Student: The target is a Fis family transcriptional regulator from Paraburkholderia saeva.

Target sequence: MSVSRSIHHAAPVVRALHARAGVMMLPRQAADALSLRYHLSLAVLDAGHGSHHHLSYVTQILMLTYVLVEAGYGEYPSAEFLSAMNGASAAFARGQQAGEWFLERETADRFAAILMLHDQQLLSVPVADIAIASDRAAAMSGM

Starting nanobody, numbered sequentially: QVQLVESGGGLVQPGRSLRLSCAASGYNISLFRVAWYRQAPGKQRELVASINSNGGTNYADSVKGRFTISRDNGKNTVYLQMNSLKPEDTAVYYCNVAFPDYWGQGTQVTVSS

Computed backbone of the complex, before any changes:
């Protein structure tokens, strides 16, 4: 799945729901499946079995969470996003230099807390707004 | 404290070169798009060049082939190499990082005889 398109981790389902109903919410089952995916990806990183793709994926979800907060969905301190992204940058540098893809403990804990906010966003944000936010998040990095 | 500091501006004759630097401190910019903008007196700020986290670049038509944007993530710095400078390139040049949408204070470039 390309990160340069609409809602990257749920795009086909989200687009179909949006086209049919105007203002649609993710079904609970779809939100749970997405939540499992990014929480498991973080757990794989924590277990020492992470890859560039695991780190890239959870970082993209973090950026999506941030954009949704800016759009008025949930509240979380901007400084915490800045700190989490600085930790992610260090982890990418280490992975590129040494082939080891992990987050330091403090950064992983920040990711876990922020991903819990994203769980709430998936249950409360219209799918059209998630799609818009996903496009904006992708544009900030070009990942 | 996050800070973007531009440097390398100055007064040069047409046809000469300058290299601008945008150094970030307090924040690692390697994951984010960084761009150079410029603003001439009485004109709107315009995009000059941008570079994505994966190294992909984009340029304004007026600078293609003359300007090159690059990044050195080890030094947390983005550069703009400006060759074959013209009087029309005279402007204040600003560095911008897309997240959290920070701007430098600008560096003056003046191209005149």
């Amino acid at each position: 799945m390309s990160v340069s398109r609409s809602i990257h981790h749920a795009a086909p389902v989200v687009r179909a729901l949006h086209a049919r109903a105007g203002v649609m919410m993710l079904p609970r089952q779809a939100a749970d499946a997405l939540s499992l995916r990014y929480h498991l990806s973080l757990a794989v990183l924590d277990a020492g079995h992470g890859s560039h793709h695991h780190l890239s994926y959870v970082t993209q979800i973090l950026m999506l969470t941030y954009v949704l907060v800016e759009a008025g969905y949930g509240e979380y301190p901007s400084a915490e996003f800045l700190s989490a992204m600085n930790g992610a940058s260090a982890a990418f540098a280490r992975g590129q230099q040494a082939g080891e893809w992990f987050l330091e403990r403090e950064t992983a804990d920040r990711f876990a807390a922020i991903l819990m906010l994203h769980d709430q966003q998936l249950l409360s944000v219209p799918v059209a707004d998630i799609a818009i936010a996903s496009d904006r998040a992708a544009a900030m990095s070009g990942m | 404290q996050v800070q973007l500091v531009e440097s390398g501006g100055g007064l040069v004759q047409p046809g000469r070169s300058l290299r601008l630097s945008c150094a970030a401190s307090g924040y690692n910019i390697s994951l984010f798009r960084v761009a150079w903008y410029r603003q001439a007196p009485g004109k709107q700020r315009e995009l000059v060049a941008s570079i994505n986290s994966n190294g992909g670049t984009n340029y304004a038509d007026s600078v293609k082939g003359r300007f090159t944007i690059s990044r050195d993530n080890g030094k947390n710095t983005v550069y703009l190499q400006m060759n074959s400078l013209k009087p029309e390139d005279t402007a204040v040049y600003y560095c911008n990082v897309a997240f959290p949408d920070y701007w430098g204070q600008g560096t003056q470039v003046t191209v005149s005889s």

Tutor: All structures and binding effects here are computer predictions, not measurements.

Student: What happens with F32A, R33K and N52R together?

Tutor: The binder's Phe32, in CDR1, rests on target Met63 and Met85. Its Arg33 hydrogen-bonds to the backbone of target Ala139 and Met140, and Asn52, in CDR2, touches target Gly142. Predicted binding is much weaker. No reliable pose emerges, and the swaps share the blame, so the starting design remains our template.

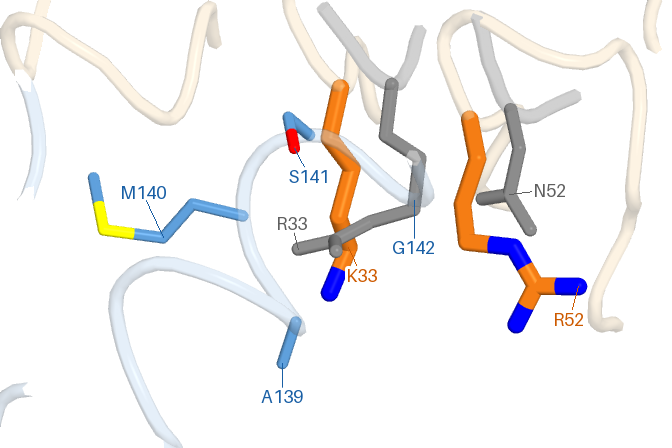
R33K and N52R near target Ala139 to Gly142, with old side chains gray, new ones orange and target residues blue. The close-ups each come from a single predicted structure, whose polar contacts are dashed; a bond that most other predictions lack is treated as absent in the text.

Student: How about Y27Q, N52S and P100W?

Tutor: Tyr27, in CDR1, contacts target Leu82 and Asn86, Asn52 meets target Gly142, and Pro100, in CDR3, also touches target Leu82. This mutant is expected to be a far weaker binder. Its placement is uncertain, but changing both partners of that leucine may disturb a hydrophobic patch.

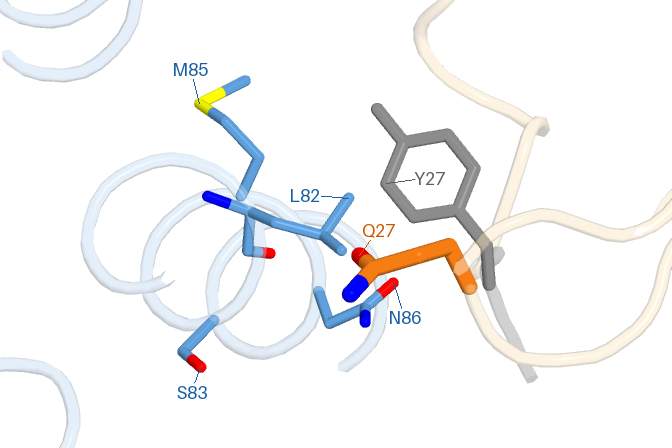
Y27Q, overlaid on the template's pose, near target Leu82, Met85 and Asn86.

Student: And L31P alone?

Tutor: Leu31, in CDR1, lies against Ala88, Ser89 and Phe92 on a target helix. The swap is predicted to be strongly deleterious, leaving no dependable pose. Proline lacks leucine's reach and restricts the backbone, so it probably loses packing and may distort the loop.

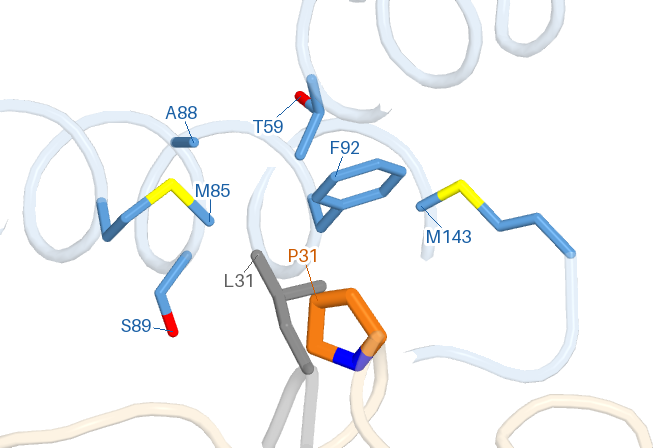
L31P near target Ala88, Ser89 and Phe92.

Student: What does F32A do by itself?

Tutor: It removes the ring that sits on target Met63 and Met85. Predicted binding is weaker, and the complex cannot be placed with confidence. Methionines pack well against aromatic rings, and alanine's methyl group probably leaves a gap.

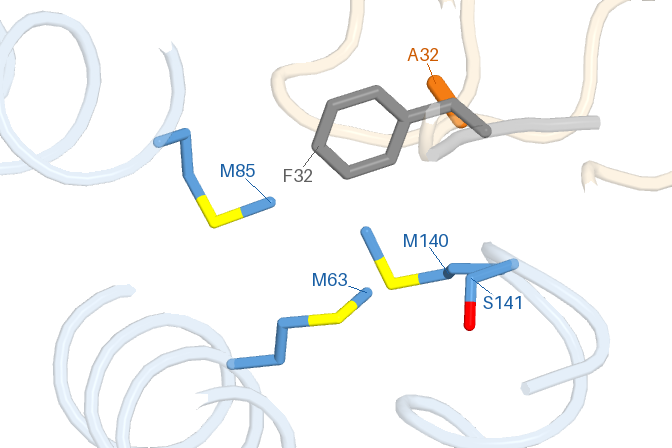
F32A near target Met63 and Met85.

Student: Suppose we combine Y27L, L31V and F32Y?

Tutor: These CDR1 residues line the target's helices: Tyr27 at Leu82 and Asn86, Leu31 at Ala88, Ser89 and Phe92, and Phe32 at Met63 and Met85. The combination is predicted to be highly deleterious, with no trustworthy pose. Each swap is fairly conservative, so shape may matter here as well as hydrophobicity.

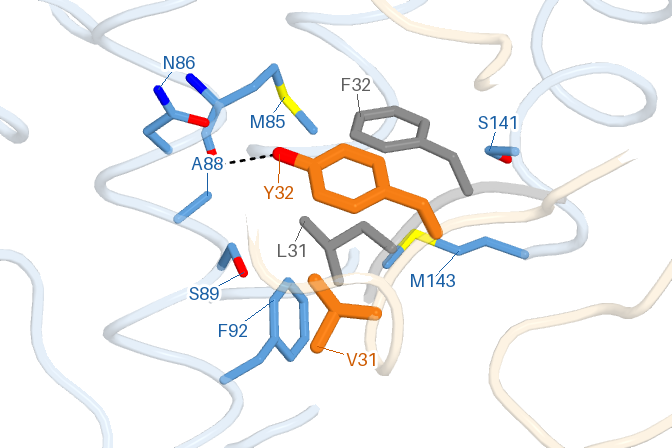
L31V and F32Y near target Met85, Ala88, Ser89 and Phe92.

Student: What about N28A, S53N and F99L?

Tutor: Asn28, in CDR1, makes a backbone hydrogen bond to target Asn86 and touches target Ser89. Ser53, in CDR2, bonds to the backbone of target Ser141. Phe99, in CDR3, nestles among target Met63, Tyr66, Phe81, Leu82 and Met85. Predicted binding is far weaker, and the pose is unresolved. Losing that well-surrounded ring is a plausible cause, though it is not isolated.

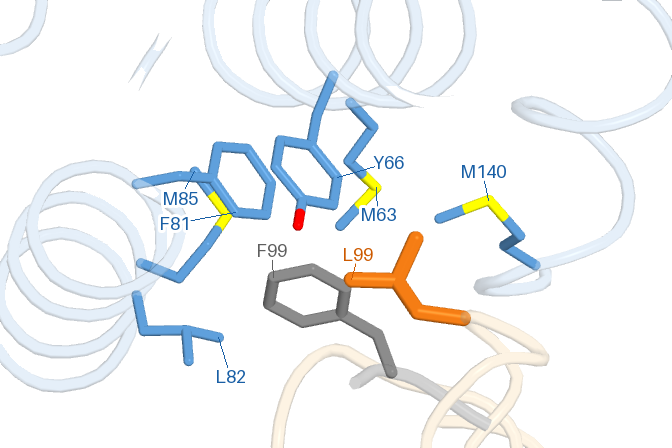
F99L near target Met63, Tyr66, Phe81, Leu82 and Met85.

Student: And R33K and N52R with P100F?

Tutor: Arg33 bonds to the backbone of target Ala139 and Met140, Asn52 touches target Gly142, and Pro100 touches target Leu82. This mutant is expected to be a stronger binder, and it becomes the template.

Lys33 keeps the backbone pairing with target Met140 and leans on that residue, but loses the bond to target Ala139. Arg52 still meets target Gly142. Phe100 spreads across target Tyr66, Phe81 and Leu82, while the binder's Phe99 gives up target Phe81 and Met85, and its Tyr27 gives up target Asn86. The added aromatic packing may explain the gain, but the swaps came as a set.

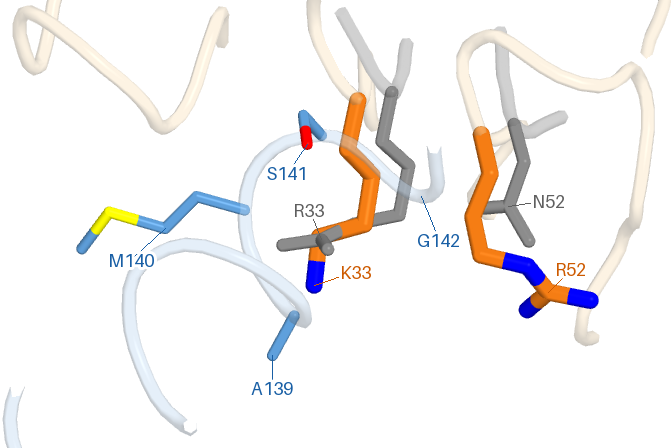
R33K and N52R near target Ala139, Met140, Ser141 and Gly142.

Student: What if we then make F100I?

Tutor: That replaces the ring covering target Tyr66, Phe81 and Leu82. Predicted binding becomes much weaker, with no convincing pose. Isoleucine is hydrophobic too, but its branch next to the backbone may fit poorly where either proline or a flat phenyl ring is accommodated.

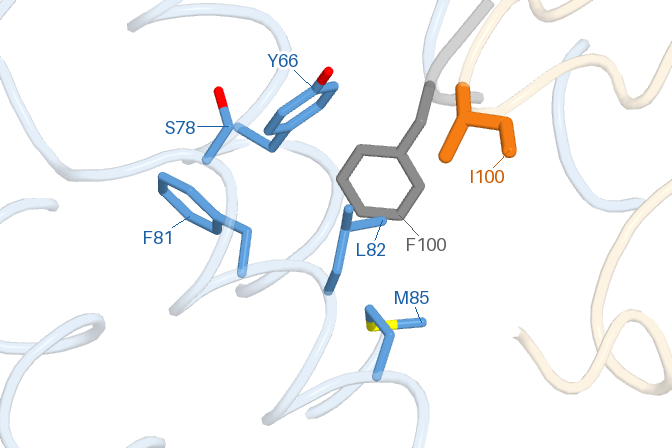
F100I near target Tyr66, Phe81 and Leu82.

Student: How do V34T, F99L and F100D fare?

Tutor: Val34, in CDR1, has no persistent target contact. Phe99 now sits against target Met63, Tyr66 and Met140, and Phe100 against target Tyr66, Phe81 and Leu82. The set is predicted to be severely deleterious, and no clear pose forms. Removing both rings and putting a charge on a nonpolar surface is probably costly.

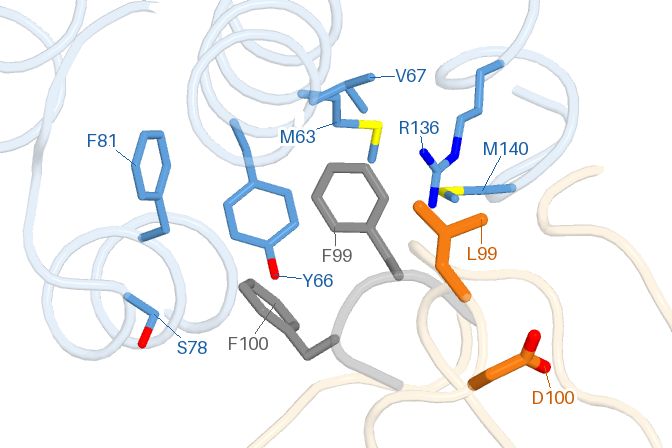
F99L and F100D, overlaid on the template's pose, near target Met63, Tyr66, Phe81 and Met140.

Student: What about N28S?

Tutor: Asn28 bonds through its backbone to target Asn86 and rests against target Ser89. The swap is predicted to be beneficial, so Ser28 joins the template. It keeps the backbone bond and adds a hydrogen bond to target Ser89, perhaps because a short hydroxyl side chain suits that spacing. The binder's Lys33 also picks up target Ser141, and its Phe99 regains target Phe81.

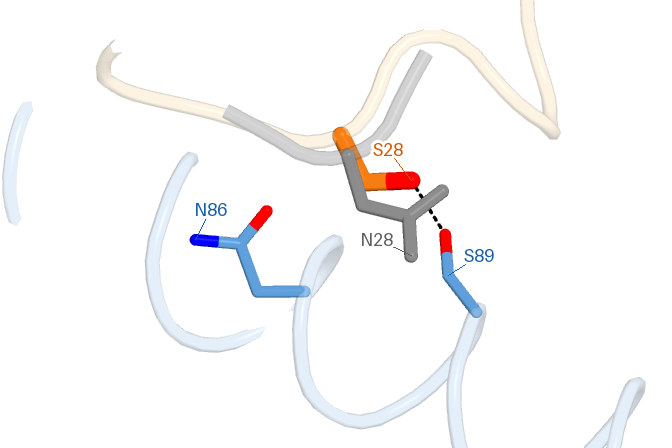
N28S near target Asn86 and Ser89.

Student: And Y102H?

Tutor: Tyr102, in CDR3, only grazes target Leu82. Predicted binding is stronger, and His102 is carried forward. It has no lasting target contact, so the contacts do not readily explain the gain. Elsewhere, the binder's Leu31 gains a backbone hydrogen bond to target Ser141. Its Ser53 now touches target Met143 but loses hydrogen bonds to target Ser141 and Gly142, and its Lys33 stops packing against target Ser141.

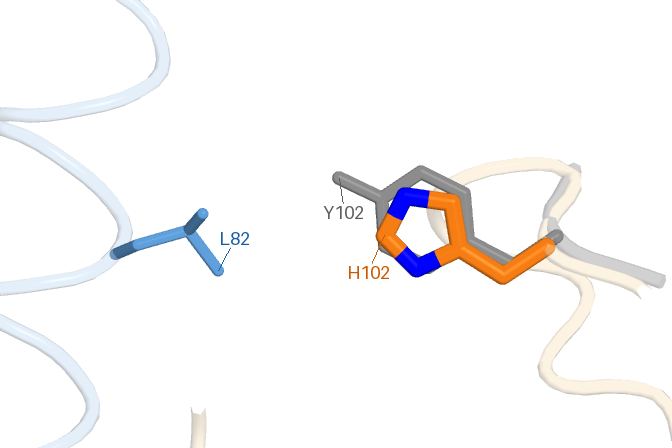
Y102H near target Leu82.

Student: What comes of F32L, K33R and S53N?

Tutor: Phe32 rests on target Met63 and Met85. Lys33 now bonds to the target backbone from Ala139 to Ser141 and lies against Met140. Ser53 pairs with the backbone of target Ser141 and touches target Met143. The mutant is expected to be a weaker binder.

Leu32 only skims the methionines, Arg33 keeps its backbone bond to target Met140 but not the others, and Asn53 loses target Met143. The binder's Leu31 and Asn54 also lose hydrogen bonds to target Ser141 and Gly142. Looser packing and a frayed bond network may both contribute.

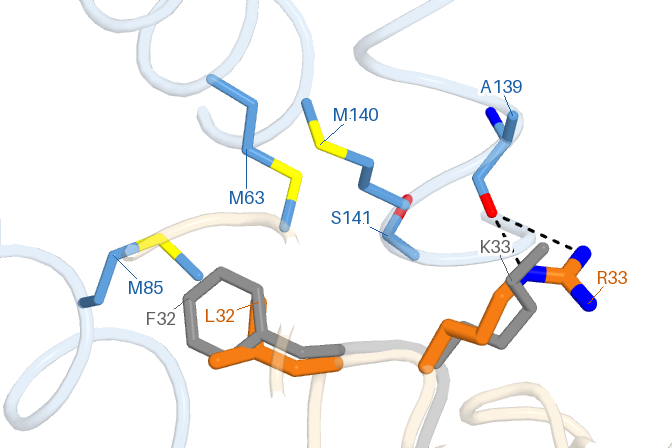
K33R and F32L near target Met63, Met85 and Ala139 to Ser141.

Student: How about A98D?

Tutor: Ala98, in CDR3, sits against target Met140. This swap is predicted to be deleterious. Asp98 still touches the methionine, but the bond from binder Leu31 to target Ser141 disappears. A carboxylate beside a nonpolar side chain probably sheds water without finding a compensating partner.

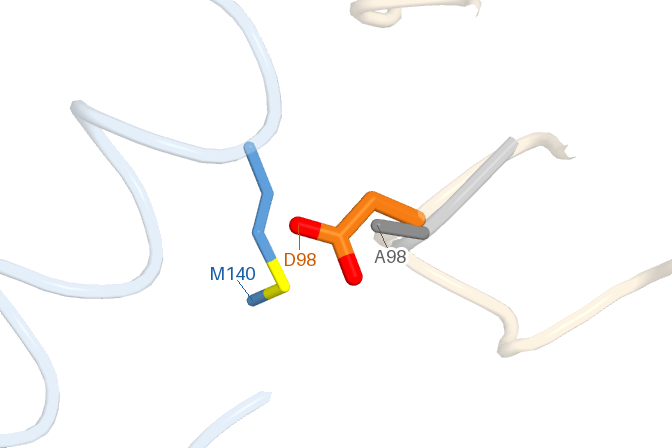
A98D beside target Met140.

Student: And S30Y?

Tutor: Ser30, in CDR1, hydrogen-bonds to target Ser89. Predicted binding is much weaker. Tyr30 trades that bond for packing against target Ser89 and Phe92 and a bond to target Gln96. Meanwhile, binder Leu31 loses its bond to target Ser141, and binder Ser53 leaves target Met143. The bulky ring may shift the nanobody, costing more than its new contacts repay.

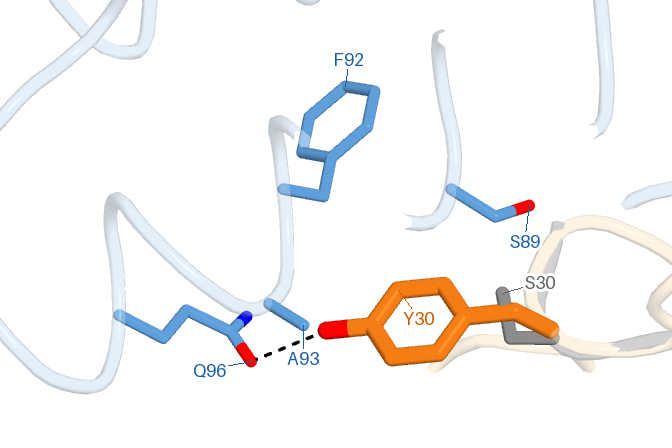
S30Y near target Ser89, Phe92 and Gln96.

Student: What about Y27F, F32K and S53N?

Tutor: Tyr27 touches target Leu82, Phe32 contacts target Met63 and Met85, and Ser53 meets target Ser141 and Met143. A far weaker binder is expected, with no credible pose. Charged lysine between methionines is a likely culprit, although the other swaps could contribute.

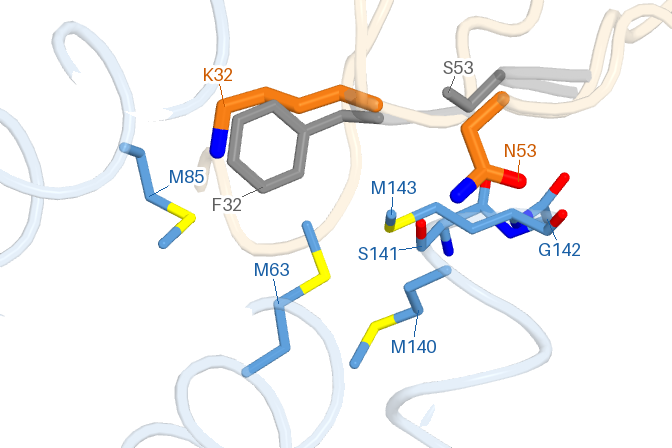
F32K and S53N, overlaid on the template's pose, near target Met63, Met85, Ser141 and Met143.

Student: And Y27M, S30T and K33R?

Tutor: Tyr27 leans on target Leu82, Ser30 bonds to target Ser89, and Lys33 follows the target backbone from Ala139 to Ser141. Together the swaps are predicted to be strongly deleterious. Met27 and Thr30 make only glancing contacts, and Arg33 retains just the backbone pairing with target Met140. The binder's Val2 gains target Leu82 and its Phe99 gains target Met85, but these apparently cannot offset loosening at both the helix and the tail.

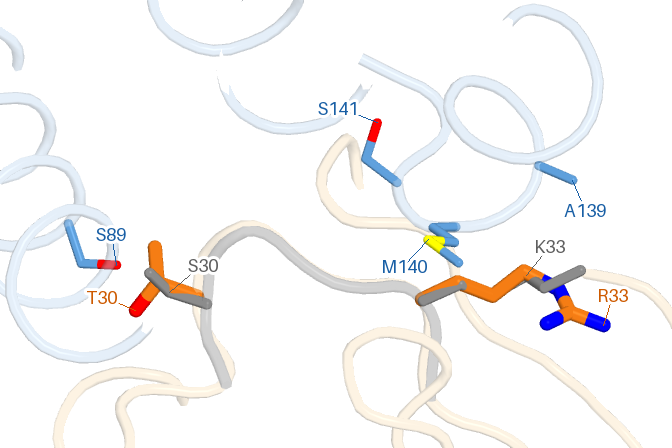
K33R and S30T near target Ser89 and Ala139 to Ser141.

Student: What do L31R, R52L and F99Y do?

Tutor: Leu31 lies against target Met85, Ala88, Ser89 and Phe92, and its backbone bonds to target Ser141. Arg52 touches target Gly142, and Phe99 fits among target Met63, Tyr66, Val67, Phe81 and Met140. Predicted binding is far weaker, and the pose is undetermined. Adding a charge and a hydroxyl at largely nonpolar sites may be responsible.

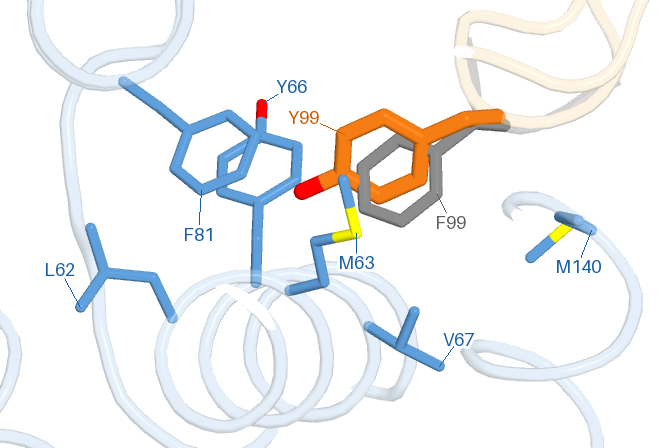
F99Y, overlaid on the template's pose, near target Met63, Tyr66, Val67, Phe81 and Met140.

Student: Which design is best overall?

Tutor: The template carrying N28S, R33K, N52R, P100F and Y102H. It has a confidently modelled interface and is expected to be a much stronger binder than the start.

Its sequence: QVQLVESGGGLVQPGRSLRLSCAASGYSISLFKVAWYRQAPGKQRELVASIRSNGGTNYADSVKGRFTISRDNGKNTVYLQMNSLKPEDTAVYYCNVAFFDHWGQGTQVTVSS

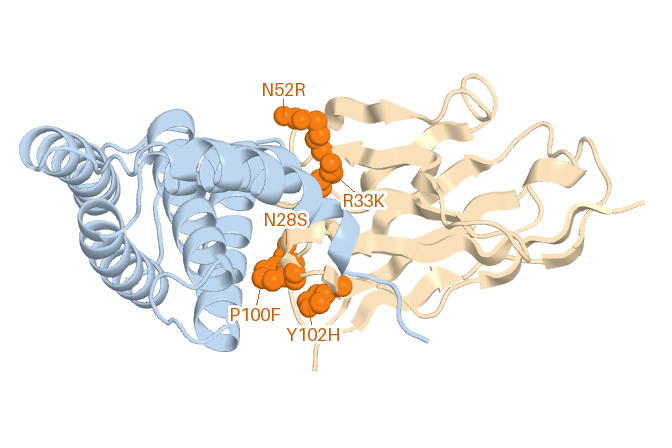
The whole final complex, with the target pale blue, the binder pale orange and side chains that differ from the start as orange spheres.

Student: So what does this target want from a binder?

Tutor: The predictions favor close hydrophobic packing on its helices. That means leucine at binder position 31 against target Met85, Ala88, Ser89 and Phe92, and phenylalanine at 32 against target Met63 and Met85. Phenylalanines at binder positions 99 and 100 cover the patch around target Tyr66, Phe81 and Leu82, with binder Tyr27 alongside. The evidence for 27 and 99 comes only from combined swaps.

They also favor small side chains nearby: serines at binder positions 28 and 30 to bond with target Ser89, and alanine at 98 against target Met140. The binder's Lys33, Ser53 and Asn54 hold the target's tail, Ala139 to Gly142, largely through backbone hydrogen bonds, with its Arg52 adding packing. Histidine is preferred to tyrosine at binder position 102, for unclear reasons.

The predictions argue against proline at binder position 31, shrinking the ring at 32, isoleucine at 100, a bulky ring at 30, and charges facing the nonpolar surface.